Antibody variants against a bacterial DUF302 domain-containing protein

The target was a bacterial DUF302 domain-containing protein: MKQMMLQEKYPVFVLELGKNETSCKTVDDIAAKLKEKIAADKRVAWIAEFDHYAHTQKLGGEIAPEIKAAKNLVFCFGLALPNPNVLAVRPRSIGIADCGEKFVINFMEAPMKPANEAMESWAKALKDLG

The starting antibody Fv, numbered sequentially along each chain, was: VH: QITLKESGPTLVKPTQTLTLTCTFSGFSLATSFVLASWIRQPPGKALEWLASILTSDKKYNNPSLKSRLTVTKDTSKNQVVLTMTNMDPVDTATYYCARTDIENTFYYDFDIWGQGTLVTVSS VL: DIQMTQSPSSLSTSVGDRVTITCRASQDILSYLAWYQQKPGKAPKLLIYAADTLQSGVASRFSGSGSGTDFTFTISSLQPEDVATYFCQQDHSSPTTFGQGTKLEIK

Folding the sequences together gives this model.
């Protein structure tokens, strides 16, 4: 994945995945594979998926023409809630967008190194062709 | 200084139930965010994880041991207890308790171990 | 269950030599791998976690590397006090599992 600064101050990890580089054909295919990875990891719990595209349409909001579908997968690392301030950095989310010839998979950098390693590894595993 | 100490019988007859206690010193099970685990090591063989218990009382057992295992805690005594039913000579091993700090780290390795107690299963 | 396979099973070498031990996971465990030292009659001691991070108080001659399925543990210059059994542990998936160990001796 490539690391970049969103709005020049928010560190994010981004994978641009050509549809010819993956067996996944839809955002739902990607979500299913990421959910499998989450289920296999004892440190993380699945919470929900959020249809960001449908959400924006429901609000009457504008969607960039290149975005054909978009979801956020929501999950949480850790076995404990040791103090209230962890709520500012948990849960985590991976974004998935169908942009026609490619998918864009991204997440905001977490303060915990193992969370970033896990999310990056899950996303990289989506590149299973060529 | 945080320490763990295993206690219980060192000789058990086949078919009997083993009960081992792990006593924690230097921190409180009642107020700490830890995973407490039991691991055994047969003489000359690999370590085998048996069971774990969270501060929240959530329990995990190694499925290879089929419900022979019960793990409980007594926070008033700062103790974790392993019960293992239907002991057999193949269960002869050194039994360790160990902890994982789940509050301050995301890596859930065993950072503190007890000294271990050898349990022999023999007629 | 994730099987952890260590190589070699035993190793005899000289003080000052570089020691390399490998651990292979039967499936992808990311970097959720730890290395332990166990001296005879003693409890295991955590040396390395997250595949490559030294535990506090552990000598810098110990190191680890790898991710995914293939991992390496290295002692850069063997010391007499390093005689022990070394083993890896995966903690990506339940049940947590351990390698069979590598017994390290000095010639």
């Amino acid at each position: 994945m490539k690391q970049m600064m969103l709005q020049e101050k928010y560190p994010v990890f981004v994978l641009e995945l050509g549809k010819n580089e993956t067996s996944c054909k839809t955002v739902d295919d990607i979500a299913a594979k990421l959910k499998e990875k989450i289920a296999a990891d004892k440190r993380v719990a699945w919470i929900a998926e959020f249809d960001h595209y449908a959400h924006t349409q429901k609000l009457g909001g504008e969607i960039a023409p290149e975005i054909k579908a978009a979801k956020n997968l929501v999950f949480c690392f850790g076995l404990a809630l040791p103090n209230p301030n962890v709520l500012a950095v948990r849960p985590r989310s991976i974004g998935i967008a169908d942009c026609g010839e490619k998918f864009v998979i991204n997440f905001m950098e977490a303060p915990m190194k193992p969370a970033n390693e896990a999310m990056e590894s899950w996303a990289k595993a989506l590149k299973d062709l060529g | 200084q945080i320490t763990l100490k295993e206690s219980g019988p060192t000789l058990v007859k086949p078919t009997q139930t083993l009960t081992l206690t792990c006593t924690f010193s230097g921190f409180s099970l009642a107020t700490s965010f830890v995973l407490a685990s039991w691991i055994r090591q047969p003489p000359g063989k690999a370590l085998e994880w048996l069971a774990s218990i969270l501060t929240s009382d959530k329990k995990y057992n190694n499925p290879s041991l089929k419900s022979r295992l019960t793990v409980t805690k007594d926070t008033s005594k700062n103790q974790v207890v392993l019960t293992m039913t239907n002991m057999d000579p193949v269960d002869t091993a050194t039994y360790y308790c160990a902890r994982t700090d789940i509050e301050n780290t995301f890596y859930y390795d065993f950072d503190i171990w007890g000294q271990g107690t050898l349990v022999t299963v023999s007629s | 269950d994730i099987q952890m396979t260590q190589s070699p099973s035993s190793l005899s070498t000289s003080v000052g030599d570089r020691v390399t031990i490998t651990c292979r996971a039967s499936q992808d465990i990311l970097s959720y791998l730890a290395w332990y030292q166990q001296k005879p009659g003693k409890a295991p001691k955590l040396l390395i976690y997250a595949a490559d991070t030294l535990q506090s108080g552990v000598a810098s001659r110990f190191s680890g590397s790898g991710s995914g399925t293939d991992f390496t543990f290295t002692i850069s210059s063997l010391q007499p006090e390093d005689v022990a059994t070394y083993f890896c542990q995966q903690d990506h998936s339940s049940p947590t599992t351990f390698g069979q160990g590598t017994k390290l001796e000095i010639k």

All structures and binding outcomes described here were computed predictions, and none was measured.

The first mutant carried heavy Y107K, in CDR-H3, and predicted binding was improved. The tyrosine had rested on target P114, whereas lysine found no lasting partner. Heavy F106 lost its backbone hydrogen bond to target R43, but heavy T105 reached target F77 and light S94 reached target K42, so the benefit may have been indirect. This mutant became the parent, the design on which further replacements were made.

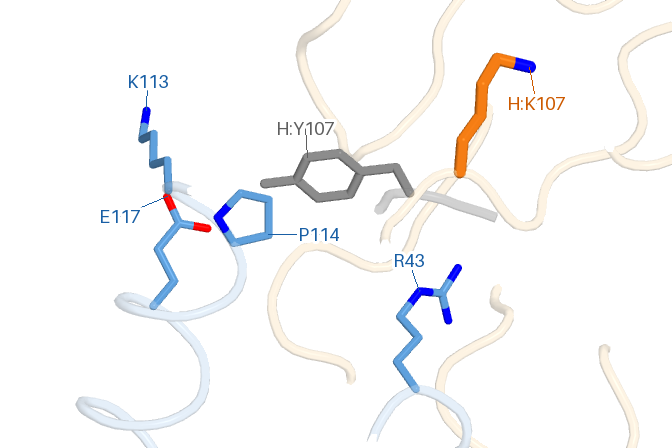
Heavy Y107K, with the old side chain gray, the new one orange, and target R43, K113, P114 and E117 blue. Dashes in these pictures mark polar contacts in a single prediction; the text follows the consensus of the predictions, so the two can differ.

Heavy Y108L together with light T96D was predicted to improve binding. In CDR-H3, leucine gave up the tyrosine's hydrogen bond to the backbone of target L79, but still lay against target R43 and L79 and added K42. In CDR-L3, threonine had only grazed target K42, while aspartate formed a salt bridge with it, and light D91 lost its own bridge to that lysine. Either charge pairing or leucine's fit could explain the gain. Both replacements passed into the parent.

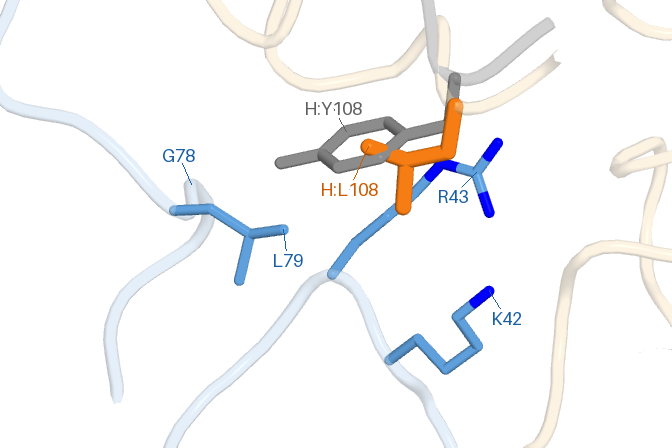
Heavy Y108L beside target K42, R43, G78 and L79.

With heavy L108F and light D96G, predicted binding was greatly reduced. Phenylalanine kept only target R43 among the leucine's partners, and glycine could not make the salt bridge to target K42. New hydrogen bonds from light S31 and Y32 apparently did not compensate, though the cost could not be divided between the replacements. Neither was kept.

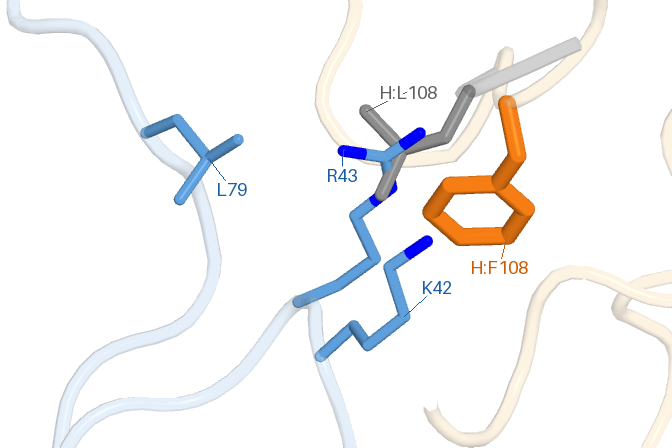
Heavy L108F with target K42, R43 and L79.

Light Y32F, in CDR-L1, was predicted to be harmful and was dropped. Both rings leaned on target R43, so the contacts did not explain why removing the hydroxyl mattered.

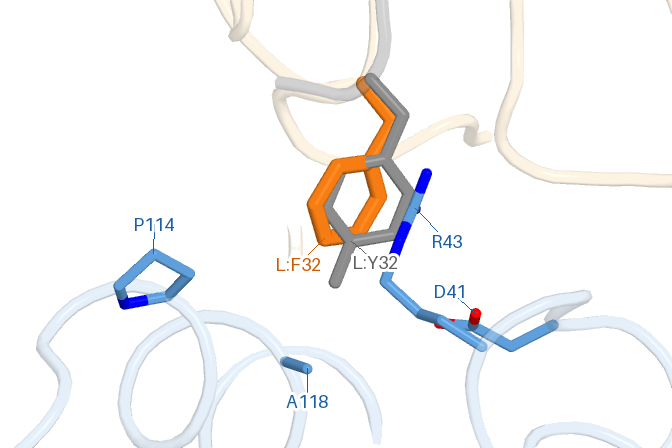
Light Y32F near target D41, R43, P114 and A118.

Pairing heavy I102P with light Y32F was predicted to impair binding severely, and the parent stood. Heavy I102, in CDR-H3, had covered target L79 and A80, and light Y32 had met target R43, but this mutant could not be placed reliably on the target. Since light Y32F alone was milder, proline probably added harm, perhaps by constraining the loop's backbone.

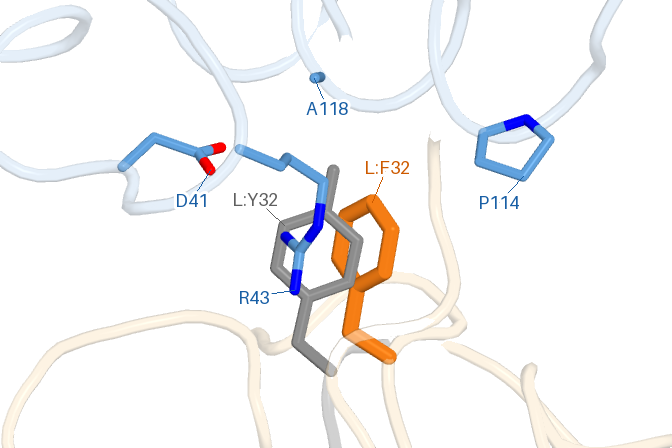
Light Y32F in the double mutant, with target D41, R43, P114 and A118.

Predicted binding was reduced by heavy L108V. Leucine had spanned target K42, R43 and L79, whereas valine merely brushed R43. Light Y32 gained a hydrogen bond to target D41, but light D91 lost its backbone bond to target R43. Valine was probably too short to fill the site, and leucine stayed.

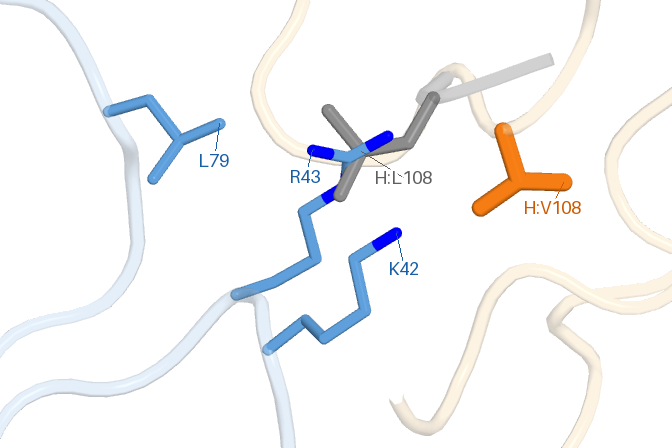
Heavy L108V alongside target K42, R43 and L79.

The next mutant, heavy K107Y, restored the starting residue and was predicted to be helpful. Lysine had only skimmed target R43, while tyrosine settled on target P114, as aromatic rings often do on proline. Light Y32 also reached that proline, and light H92 gained a backbone hydrogen bond to target R43. Lysine had been preferred before heavy L108 and light D96 arrived, so the better residue here seemed to depend on its neighbours. This mutant became the parent.

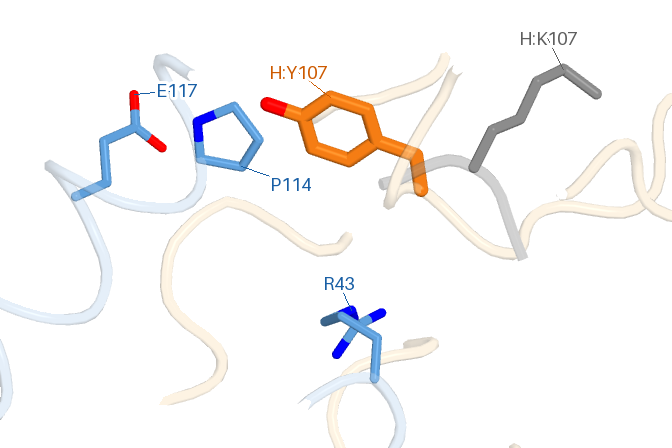
Heavy K107Y with target R43, P114 and E117.

Heavy Y60F combined with heavy Y107T was predicted to impair binding. In CDR-H2, heavy Y60 had made a glancing contact with target L79, which phenylalanine did not sustain. Threonine failed to hold target P114, and heavy F106 also left it, although light D52 gained a salt bridge to target K113. Uncovering the proline was a plausible cause, but neither replacement was tested alone, and both were discarded.

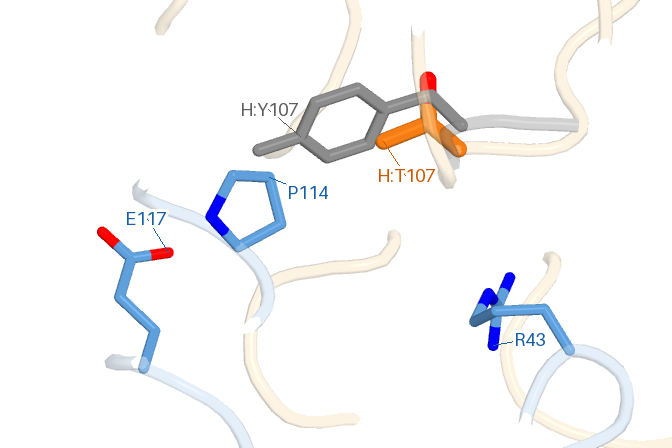
Heavy Y107T near target R43, P114 and E117.

For heavy Y107K with light H92E, predicted binding was sharply reduced, and no dependable model of the complex emerged. In the parent, heavy Y107 had touched target P114, while light H92, in CDR-L3, had lain against target A40 and D41 and made backbone hydrogen bonds with target K42 and R43. An earlier parent differed from this mutant only by having the histidine, which implicated glutamate, possibly through repulsion from target D41. The pair was set aside.

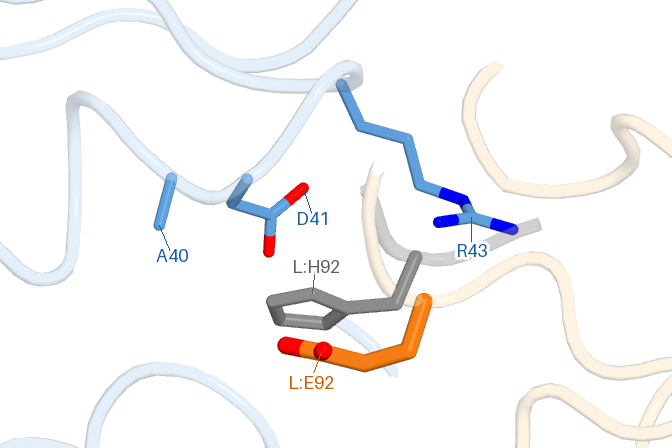
Light H92E beside target A40, D41 and R43.

Heavy F33L, in CDR-H1, was predicted to be harmful. Phenylalanine had covered target A80 and P82, but leucine reached only P82, and light H92 lost its backbone bond to target R43. This nonpolar patch appeared to suit the broad ring, which was retained.

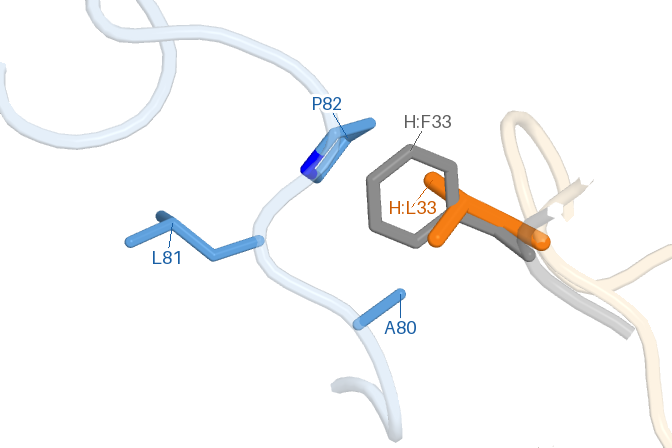
Heavy F33L with target A80, L81 and P82.

Heavy Y107G was predicted to impair binding greatly. Without the ring, this position lost target P114, as did light Y32, and the bond from light H92 to target R43 disappeared. Heavy T105 picked up target F77, G78 and R90, evidently too little in return. Glycine may also have loosened the loop. The parent kept its tyrosine.

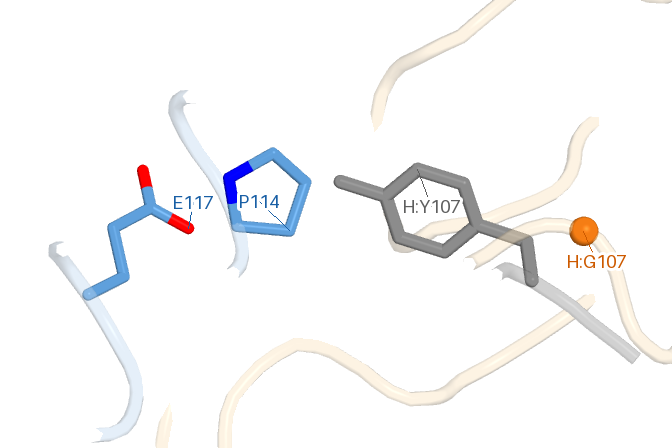
Heavy Y107G near target P114 and E117.

With light D91E, in CDR-L3, predicted binding was much reduced. Glutamate preserved both the salt bridge and the backbone hydrogen bond to target R43, so its own contacts did not explain the drop. However, light Y32 lost target P114 and light H92 lost its bond to target R43, suggesting that the longer side chain displaced its neighbours. Aspartate remained.

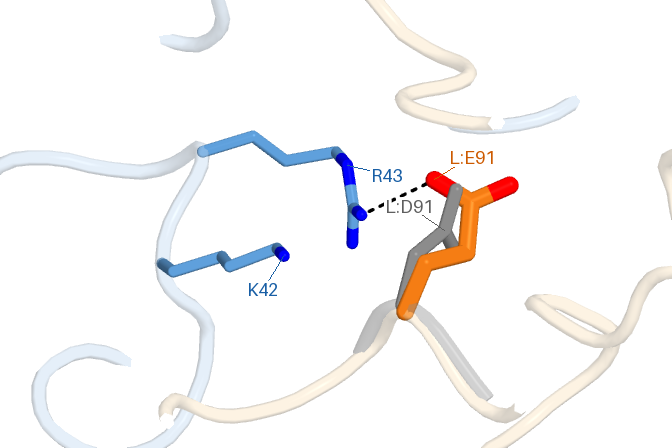
Light D91E beside target K42 and R43.

The mutant carrying heavy I102Y and light D91E was predicted to be very harmful and was not kept. Tyrosine met target L79 and A80 as isoleucine had, but glutamate now lost target R43 and only grazed K42. Because light D91E was already very costly alone, the tyrosine's own effect remained unclear.

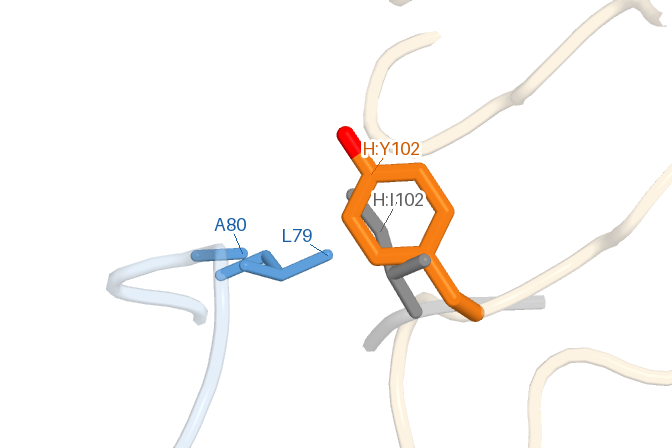
Heavy I102Y with target L79 and A80.

Predicted binding was reduced with heavy F33I. Isoleucine scarcely reached target A80 and P82, where the ring had rested, and light H92 again lost its bond to target R43. Like leucine, it probably offered too little surface, and it was dropped.

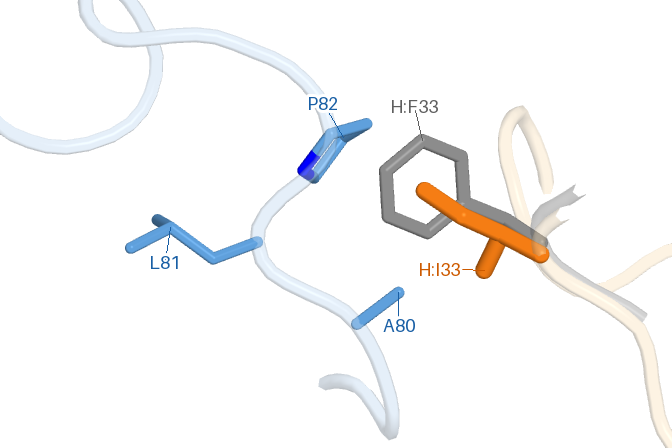
Heavy F33I alongside target A80, L81 and P82.

Light D91Y was predicted to impair binding severely, leaving the parent in place. Aspartate had paired with target R43, while the mutant gave no trustworthy bound arrangement. Lost charge, added bulk or both may have been responsible.

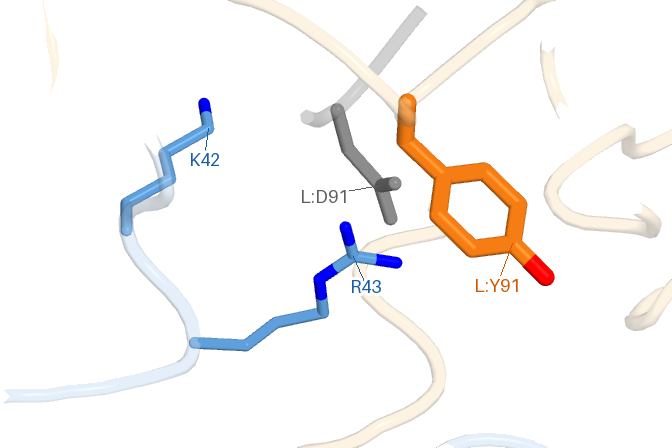
Light D91Y near target K42 and R43.

The best design overall came from the heavy K107Y step and differed from the start only by heavy Y108L and light T96D. Its predicted binding was greatly improved over the start, with moderate confidence in the modelled interface.

Its sequence was: VH: QITLKESGPTLVKPTQTLTLTCTFSGFSLATSFVLASWIRQPPGKALEWLASILTSDKKYNNPSLKSRLTVTKDTSKNQVVLTMTNMDPVDTATYYCARTDIENTFYLDFDIWGQGTLVTVSS VL: DIQMTQSPSSLSTSVGDRVTITCRASQDILSYLAWYQQKPGKAPKLLIYAADTLQSGVASRFSGSGSGTDFTFTISSLQPEDVATYFCQQDHSSPDTFGQGTKLEIK

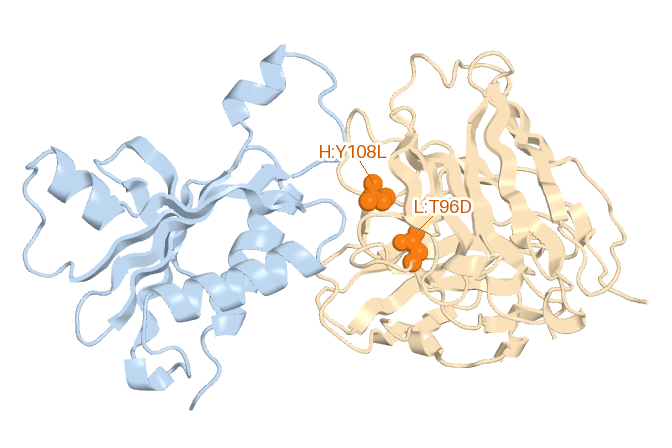
The final complex, with the target pale blue, the binder pale orange, and the side chains that differ from the start as orange spheres.

The predictions favored a binder that met target K42 and R43 with aspartates at light 96 and 91, together with leucine at heavy 108 spanning those residues and target L79. They favored rings against the target's prolines: heavy F33 on target A80 and P82 and, in this background, heavy Y107 and light Y32 on target P114. Heavy I102 covered target L79 and A80, light H92 held the target loop from A40 to R43, and heavy F106, never varied, made broad contact around target F77 and P114. The predictions argued against smaller aliphatic residues at heavy 33, valine at heavy 108, glycine at heavy 107, phenylalanine at light 32 and larger residues at light 91, even with the charge preserved. Proline at heavy 102 and glutamate at light 92 also appeared best avoided.